Scientist: The target is a fungal-type protein kinase domain-containing protein from Hypholoma sublateritium, possibly just one domain of it: MNSTIDANDETRPQDKQPPSDITPAAGGISPWNATEPMEIQLRPSVRLVGEPQTNGTPTPLRVCGYIFRRSDILNWVESQQLIPELKDPSVDRAEMGWSYIIHSLGPRGITCWFVRTYLLDEHGKQTQWKCTAKSLILGTNETNKERLKARNMKKVELIHKILGLPMRALGPPEWLIPAEHR

The starting minibinder is: MSKPDRIIFFIKDIKKTNNKEFLKKLREALEKGDTEKLYEIAKKEMSEDLFIFFKNFYEKNFQ

Predicted structure:
Amino acid sequence: MNSTIDANDETRPQDKQPPSDITPAAGGISPWNATEPMEIQLRPSVRLVGEPQTNGTPTPLRVCGYIFRRSDILNWVESQQLIPELKDPSVDRAEMGWSYIIHSLGPRGITCWFVRTYLLDEHGKQTQWKCTAKSLILGTNETNKERLKARNMKKVELIHKILGLPMRALGPPEWLIPAEHR
Amino acid sequence: MSKPDRIIFFIKDIKKTNNKEFLKKLREALEKGDTEKLYEIAKKEMSEDLFIFFKNFYEKNFQ
């Protein structure tokens, strides 16, 4: 979903200098800092689409949220015991789990998006091989209004609740590289 | 999106069906809040495993 968004002329200079570039999420869990309120840890860290990066090139579109590789979904399904032993080989457990998640969320202002990332090895470490994964997205860097949605602690809480996870089980939402629609 | 719509879309995703008569009967049961009728209709068209998965979803999200 690549749309041209009217960036309000107001770029917010009060924030710290954003990071140079955003690498795809490594797939590990980055824990919340236990000594700071969670809302402070949700501050925006990227520039708006089109703003010059450190290297002078325009900032590309980014989305902020939680990545779900096929393995993440399968692990979640197993941990929740949602799908009994299935004998039908045509059943895709990961797709059923994803359907369960997105339909449980409903129209709660969280969008589903494909993102670029890397395959993980058998130990959960990032490899060099690129892939596409699903994600739950809270906001984008298209406008300041969208960028501020990435700070929405209530949506972070909703995602944990729907997934049946204790708060802080997922790290802070990450800025991700959107993939083209499949 | 209404609650019946969300459930119908979920069923379409997991059963991959466009059977209009089946979906219409499901929607009618959902709109009346008749859970026993809903399960009766679903069991006729779903495998046991798929039905258990659907029932879990429905009860967690709508019961």
């Amino acid at each position: 979903m690549n749309s041209t968004i009217d960036a309000n002329d107001e770029t917010r200079p009060q924030d710290k200098q954003p990071p140079s570039d955003i690498t795809p999420a490594a797939g590990g869990i980055s824990p919340w800092n236990a000594t700071e309120p969670m809302e402070i840890q949700l501050r925006p860290s990227v520039r708006l689409v089109g703003e010059p990066q450190t290297n002078g090139t325009p900032t590309p579109l980014r989305v902020c949220g939680y990545i779900f590789r096929r393995s993440d979904i399968l692990n979640w399904v197993e941990s929740q015991q949602l799908i009994p032993e299935l004998k039908d080989p045509s059943v895709d457990r990961a797709e059923m789990g994803w359907s369960y998640i997105i339909h449980s969320l409903g129209p709660r202002g969280i969008t589903c998006w494909f993102v670029r990332t890397y395959l993980l090895d058998e130990h959960g470490k990032q490899t060099q091989w690129k892939c596409t994964a699903k994600s739950l997205i809270l906001g984008t860097n298209e406008t300041n209004k969208e960028r501020l949605k990435a700070r929405n602690m209530k949506k972070v809480e909703l995602i944990h609740k729907i997934l049946g996870l204790p708060m802080r089980a997922l790290g802070p939402p990450e800025w991700l590289i959107p993939a083209e629609h499949r | 999106m209404s609650k019946p719509d969300r459930i119908i879309f979920f069923i379409k995703d997991i059963k991959k069906t466009n059977n209009k008569e089946f979906l219409k009967k499901l929607r009618e049961a959902l709109e009346k809040g008749d859970t026993e009728k809903l399960y009766e209709i679903a069991k006729k068209e779903m495998s046991e495993d798929l039905f258990i998965f659907f029932k879990n979803f429905y009860e967690k999200n709508f019961q």

All structures and binding effects here are model predictions, not experimental findings.

How would you classify the binder replacement Asp13→Glu: enhancing, neutral or detrimental?

Colleague: Strongly detrimental to predicted affinity. Asp13, in the binder's first helix, hydrogen-bonds to target His103, and the mutant has no reliable bound arrangement. Glutamate keeps the charge but adds a carbon, which suggests that reach matters here.

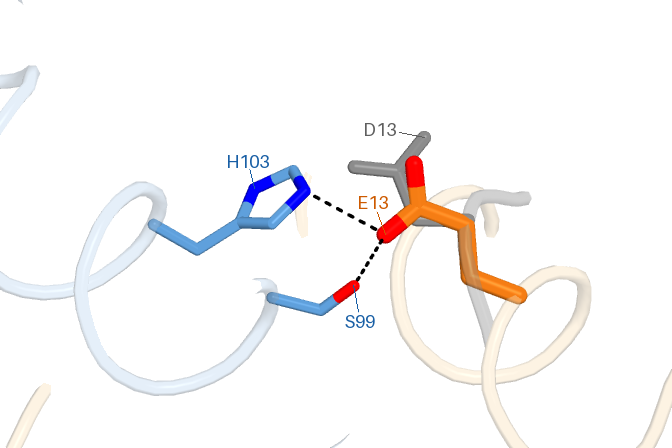
Asp13→Glu beside target Ser99 and His103, with the old side chain gray, the new one orange and target residues blue. Only one of the repeated predictions is pictured each time, with dashes for its possible hydrogen bonds; a bond that most other predictions lack is treated as absent in the text.

Scientist: Do Arg6→Gln and Ile52→Leu together compromise recognition of the target?

Colleague: No, predicted recognition improves. In helix 1, Arg6 hydrogen-bonds to the backbone of target His103 and Ser104, whereas Gln6 rests against the target's loop residue Pro107. In helix 4, Ile52 touches target Pro84, but Leu52 has no lasting partner. These contacts don't readily explain the gain, and neither replacement can take sole credit. This mutant becomes the parent, the design that later replacements build on.

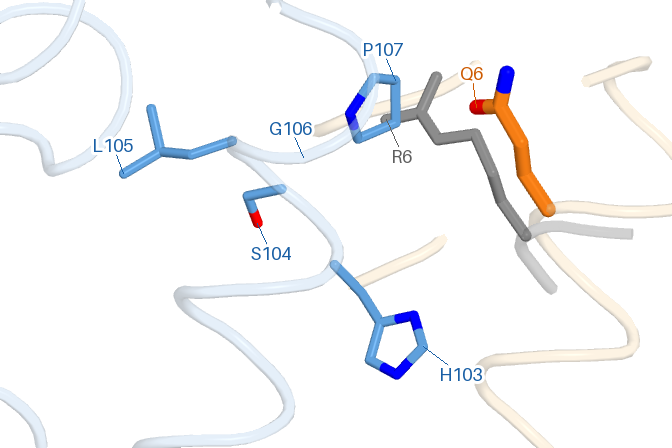
Arg6→Gln with the target stretch from His103 to Pro107.

Scientist: Evaluate Ile14→Val with Phe53→Asp: better binder, worse or equivalent?

Colleague: A far worse binder, by prediction. Binder Phe53, in helix 4, lies against target Leu82, Ile83, Met96 and Tyr100, while Ile14, in helix 1, only grazes target Ser99. The mutant cannot be placed with confidence. A small charged group probably suits that hydrophobic patch poorly, though the valine may contribute too.

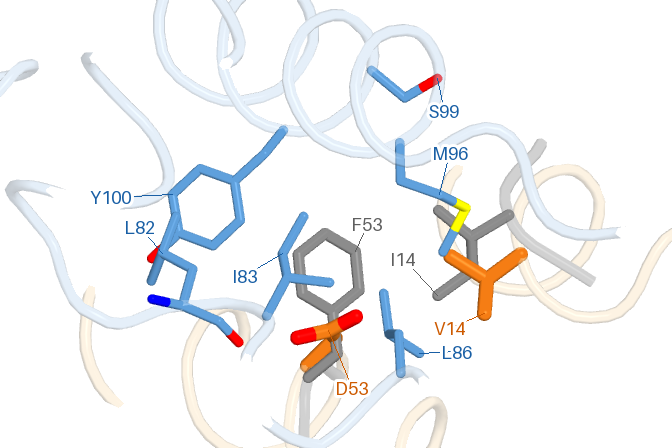
Phe53→Asp and Ile14→Val laid onto the parent's pose, near target Leu82, Ile83, Met96, Ser99 and Tyr100.

Scientist: What is the effect on affinity of Gln6→Pro with Ile14→Val?

Colleague: It is predicted to be very detrimental. Position 6 still meets target Pro107 and position 14 still brushes target Ser99, but binder Asp13 loses a hydrogen bond to that serine. Proline lacks a backbone NH and might disturb the first helix, although the two replacements aren't separated here.

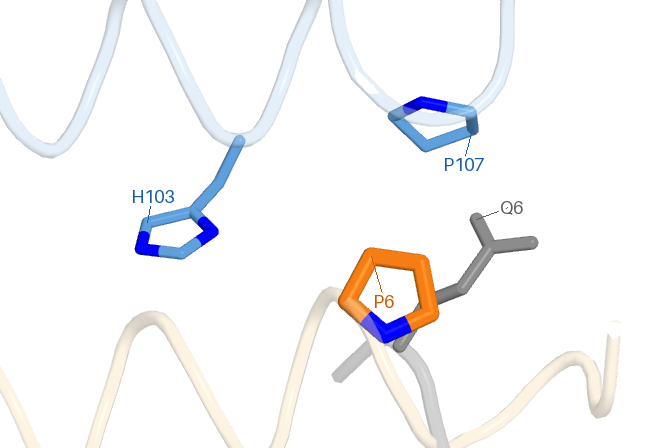
Gln6→Pro next to target His103 and Pro107.

Scientist: Does Ile14→Met compromise recognition?

Colleague: Yes, modelled recognition is worse, so the parent stays. Met14 reaches target Met96, where isoleucine merely skims target Ser99. Binder Leu50 also gains contact with Met96, and binder Gln6 gains a hydrogen bond to the backbone of target His103. The added contacts leave the decline unexplained.

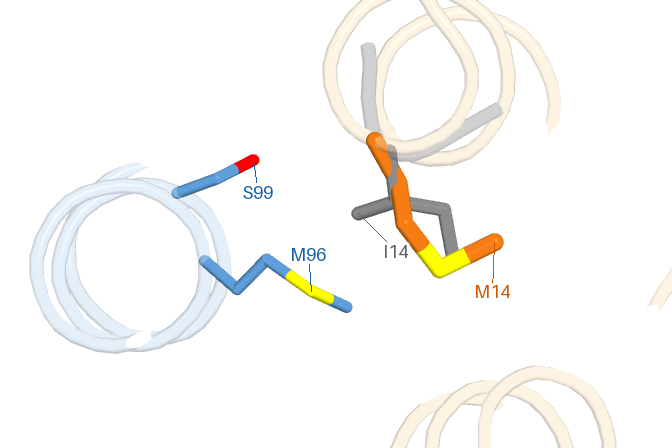
Ile14→Met with target Met96 and Ser99.

Scientist: Is a mutant with Phe10→Leu and Leu50→Glu better, worse or equivalent?

Colleague: It is expected to bind far worse. Phe10, in binder helix 1, sits against Tyr100 and His103 on a target helix, and Leu50, in binder helix 4, lightly touches target Met96. No convincing complex emerges for the mutant. Losing the aromatic ring could be responsible, as could placing a charge near that methionine.

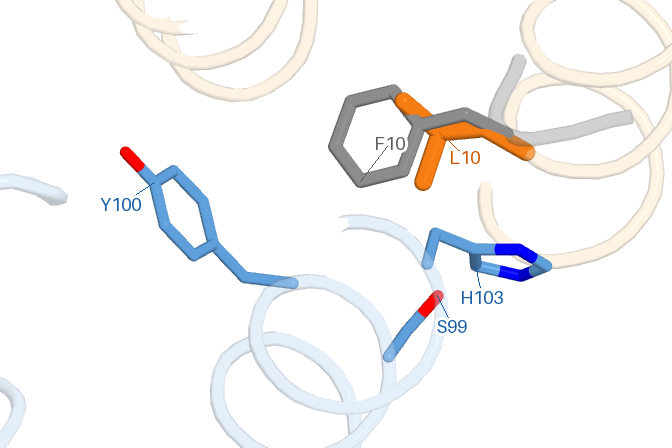
Phe10→Leu beside target Ser99, Tyr100 and His103.

Scientist: Classify Phe57→Met: enhancing, detrimental or neutral?

Colleague: Highly detrimental to computed affinity. From binder helix 4, methionine touches the same target residues as phenylalanine: Tyr100, His103 and Ser104. However, binder Phe10 loses its contact with Tyr100. My inference is that the rigid ring at 57 supports the neighboring aromatic packing in a way that a flexible chain cannot.

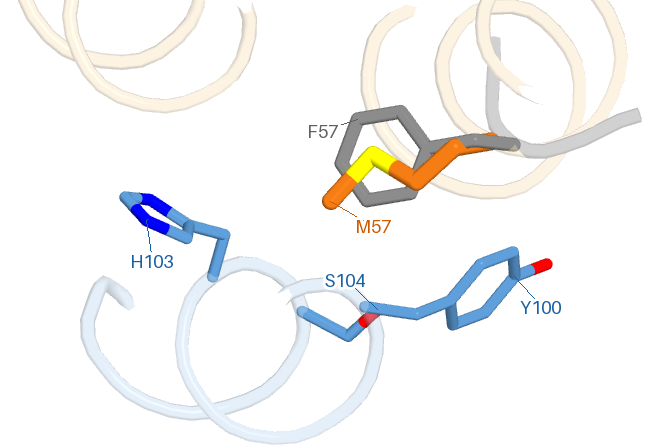
Phe57→Met with target Tyr100, His103 and Ser104.

Scientist: Do Phe9→Trp and Phe53→Arg compromise recognition?

Colleague: Yes, severely, according to the prediction. Phe9, in binder helix 1, hardly reaches target His103, while binder Phe53 covers the hydrophobic patch around target Ile83 and Met96. The mutant's position on the target is uncertain. A positive charge at 53 may be as unsuitable as a negative one, but the bulkier tryptophan cannot be ruled out.

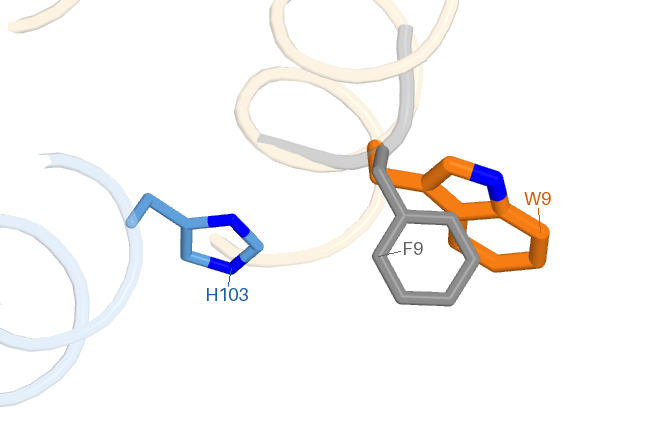
Phe9→Trp laid onto the parent's pose, beside target His103.

Scientist: How does Phe10→Tyr compare with the parent?

Colleague: It is a better predicted binder and becomes the new parent. Tyr10 keeps the ring against target Tyr100 and His103 and adds contact with Ser99. Binder Gln6 gains a hydrogen bond to the His103 backbone, and binder Glu48 meets target Lys87 in a salt bridge. In exchange, binder Phe53 leaves Tyr100, and binder Asn61 loses its hydrogen bond and packing with target Ser104. The benefit may come from this wider rearrangement.

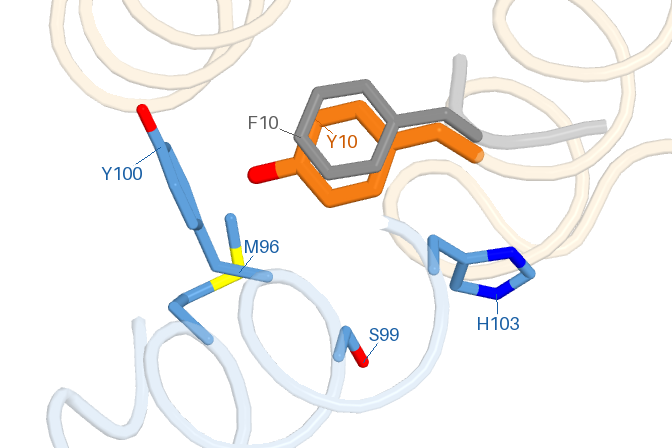
Phe10→Tyr among target Met96, Ser99, Tyr100 and His103.

Scientist: Is Tyr10→Arg enhancing, neutral or detrimental?

Colleague: Very detrimental to modelled affinity. Arginine gives up the ring's packing, forming a salt bridge with target Glu95 and hydrogen bonds to its backbone and to target Ser99. The binder shifts, and its Gln6 loses target His103 and Pro107. Binder Asp13 trades its Ser99 hydrogen bond for a salt bridge with target Arg182, but also lies against the like-charged Glu95. The new polar contacts apparently cannot compensate for the lost fit.

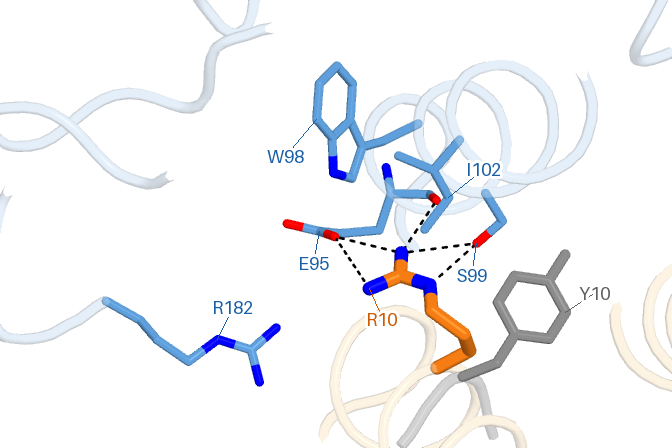
Tyr10→Arg with the parent laid onto the new pose, near target Glu95, Ser99 and Arg182.

Scientist: Does Gln6→Pro with Lys60→Gln compromise recognition?

Colleague: Yes, predicted recognition falls sharply. In the parent, Gln6 engages target His103 and Pro107, and Lys60, in helix 4, lies along target Tyr100. The mutant gives no trustworthy pose. Both mutants carrying Pro6 fare badly, which casts suspicion on proline, but shortening the side chain at 60 could also cost packing.

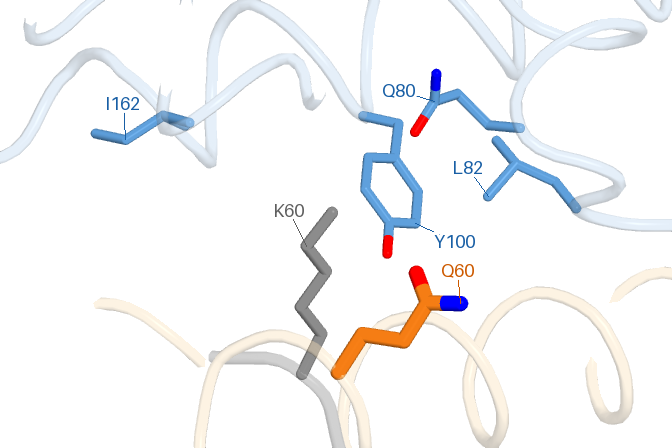
Lys60→Gln laid onto the parent's pose, with target Gln80, Leu82, Tyr100 and Ile162.

Scientist: Evaluate Asp49→Gly with Phe53→Ile.

Colleague: A much worse binder in the prediction. Asp49, in binder helix 4, touches the target loop at Leu86 and Lys87 and hydrogen-bonds to the backbone of Lys87 and Asp88. Binder Phe53 rests on target Ile83 and Met96. No clear binding mode remains after the change. Glycine removes a side chain and may loosen the helix, while isoleucine may lack the ring's reach.

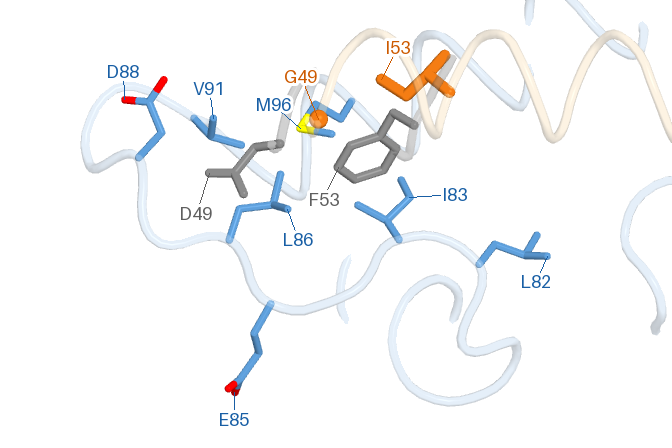
Phe53→Ile and Asp49→Gly near target Leu82, Ile83, Leu86, Asp88 and Met96.

Scientist: How would you classify Tyr10→His with Ile14→Leu?

Colleague: Strongly detrimental to expected affinity. The parent's Tyr10 contacts target Ser99, Tyr100 and His103, and its Ile14 contacts target Met96. The mutant's placement is too doubtful to assign contacts. A smaller, more polar ring may pack less well, or leucine's different branching may interfere.

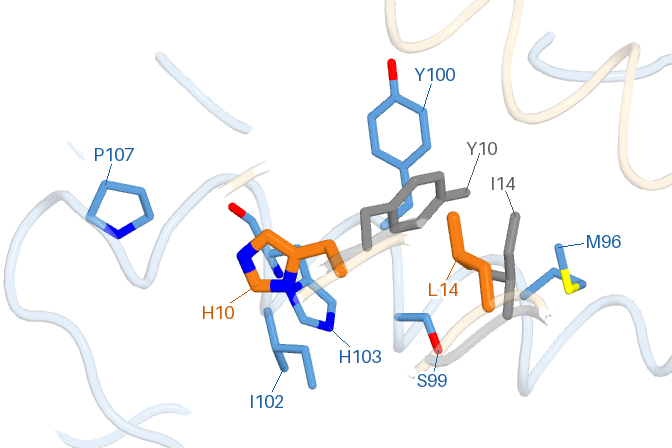
Tyr10→His and Ile14→Leu laid onto the parent's pose, near target Met96, Ser99, Tyr100 and His103.

Scientist: Does Tyr10→Trp compromise recognition?

Colleague: Yes, computed recognition is far poorer. Tyrosine fits against target Ser99, Tyr100 and His103, but tryptophan yields no dependable complex. Being aromatic seems insufficient, and the double ring is probably too large or differently shaped.

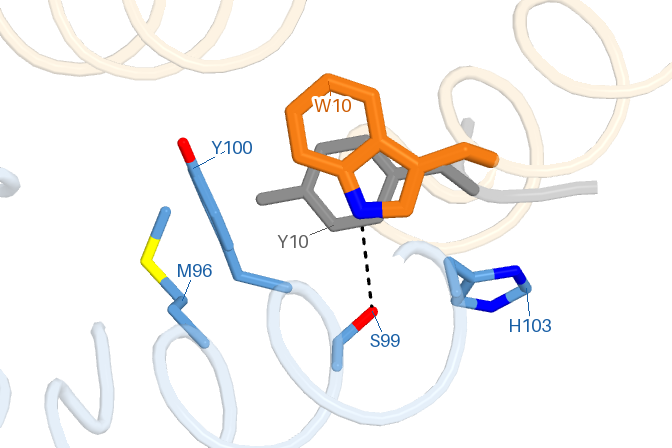
Tyr10→Trp with target Met96, Ser99, Tyr100 and His103.

Scientist: And Tyr10→Phe with Phe62→Tyr: better, worse or equivalent?

Colleague: A better predicted binder, and both replacements are kept. Phe10 retains target Tyr100 and His103 but gives up Ser99. In binder helix 4, Tyr62 just brushes target Pro107, where Phe62 has no steady contact. Binder Phe53 regains Tyr100, and binder Asn61 recovers its hydrogen bond and packing with target Ser104. The binder loses Gln6's hydrogen bond to His103, Ile14's packing on target Met96 and Glu48's on target Lys87.

Since position 10 reverts, only Phe62→Tyr separates this mutant from the earlier Phe10 parent. That points to a benefit from Tyr62, though its faint contact hardly explains why.

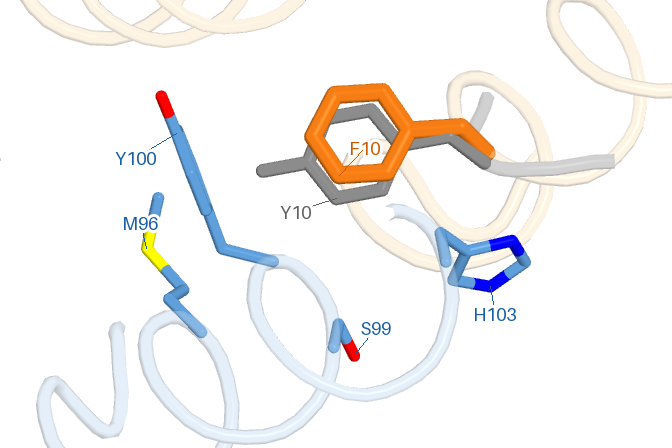
Tyr10→Phe beside target Met96, Ser99, Tyr100 and His103.

Scientist: Which design is best overall?

Colleague: That one, carrying Arg6→Gln, Ile52→Leu and Phe62→Tyr. It is predicted to bind far better than the start, with a confidently modelled interface. Its sequence is: MSKPDQIIFFIKDIKKTNNKEFLKKLREALEKGDTEKLYEIAKKEMSEDLFLFFKNFYEKNYQ

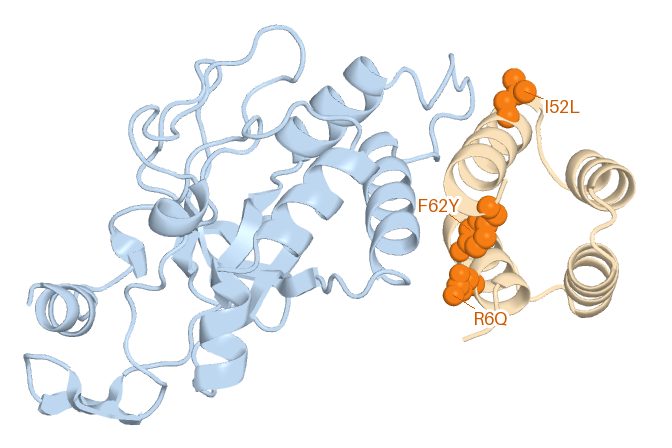
The final complex, with the target pale blue, the binder pale orange and side chains that differ from the start as orange spheres.

Scientist: So what does this target want from a binder?

Colleague: The predictions favor six-membered aromatic rings around target Tyr100 and His103: phenylalanine or tyrosine at binder position 10, phenylalanine at 57, and phenylalanine at 53, which also covers target Leu82, Ile83 and Met96.

Polar binder residues border that core. The short Asp13 hydrogen-bonds to target Ser99 and His103, Asn56 to target Tyr100, and Asn61 to target Ser104. Binder Lys60 lies along Tyr100 and bonds to the backbone of target Ile162. At the edges, binder Asp49 meets target Leu86, while binder Gln6 and, faintly, Tyr62 meet target Pro107.

The predictions disfavor glutamate at 13, methionine at 14 or 57, and arginine or tryptophan at 10. Judging from paired replacements only, they also caution against proline at 6, leucine or histidine at 10, and charged or smaller side chains at 53. They favor preserving the aromatic fit over simply adding contacts.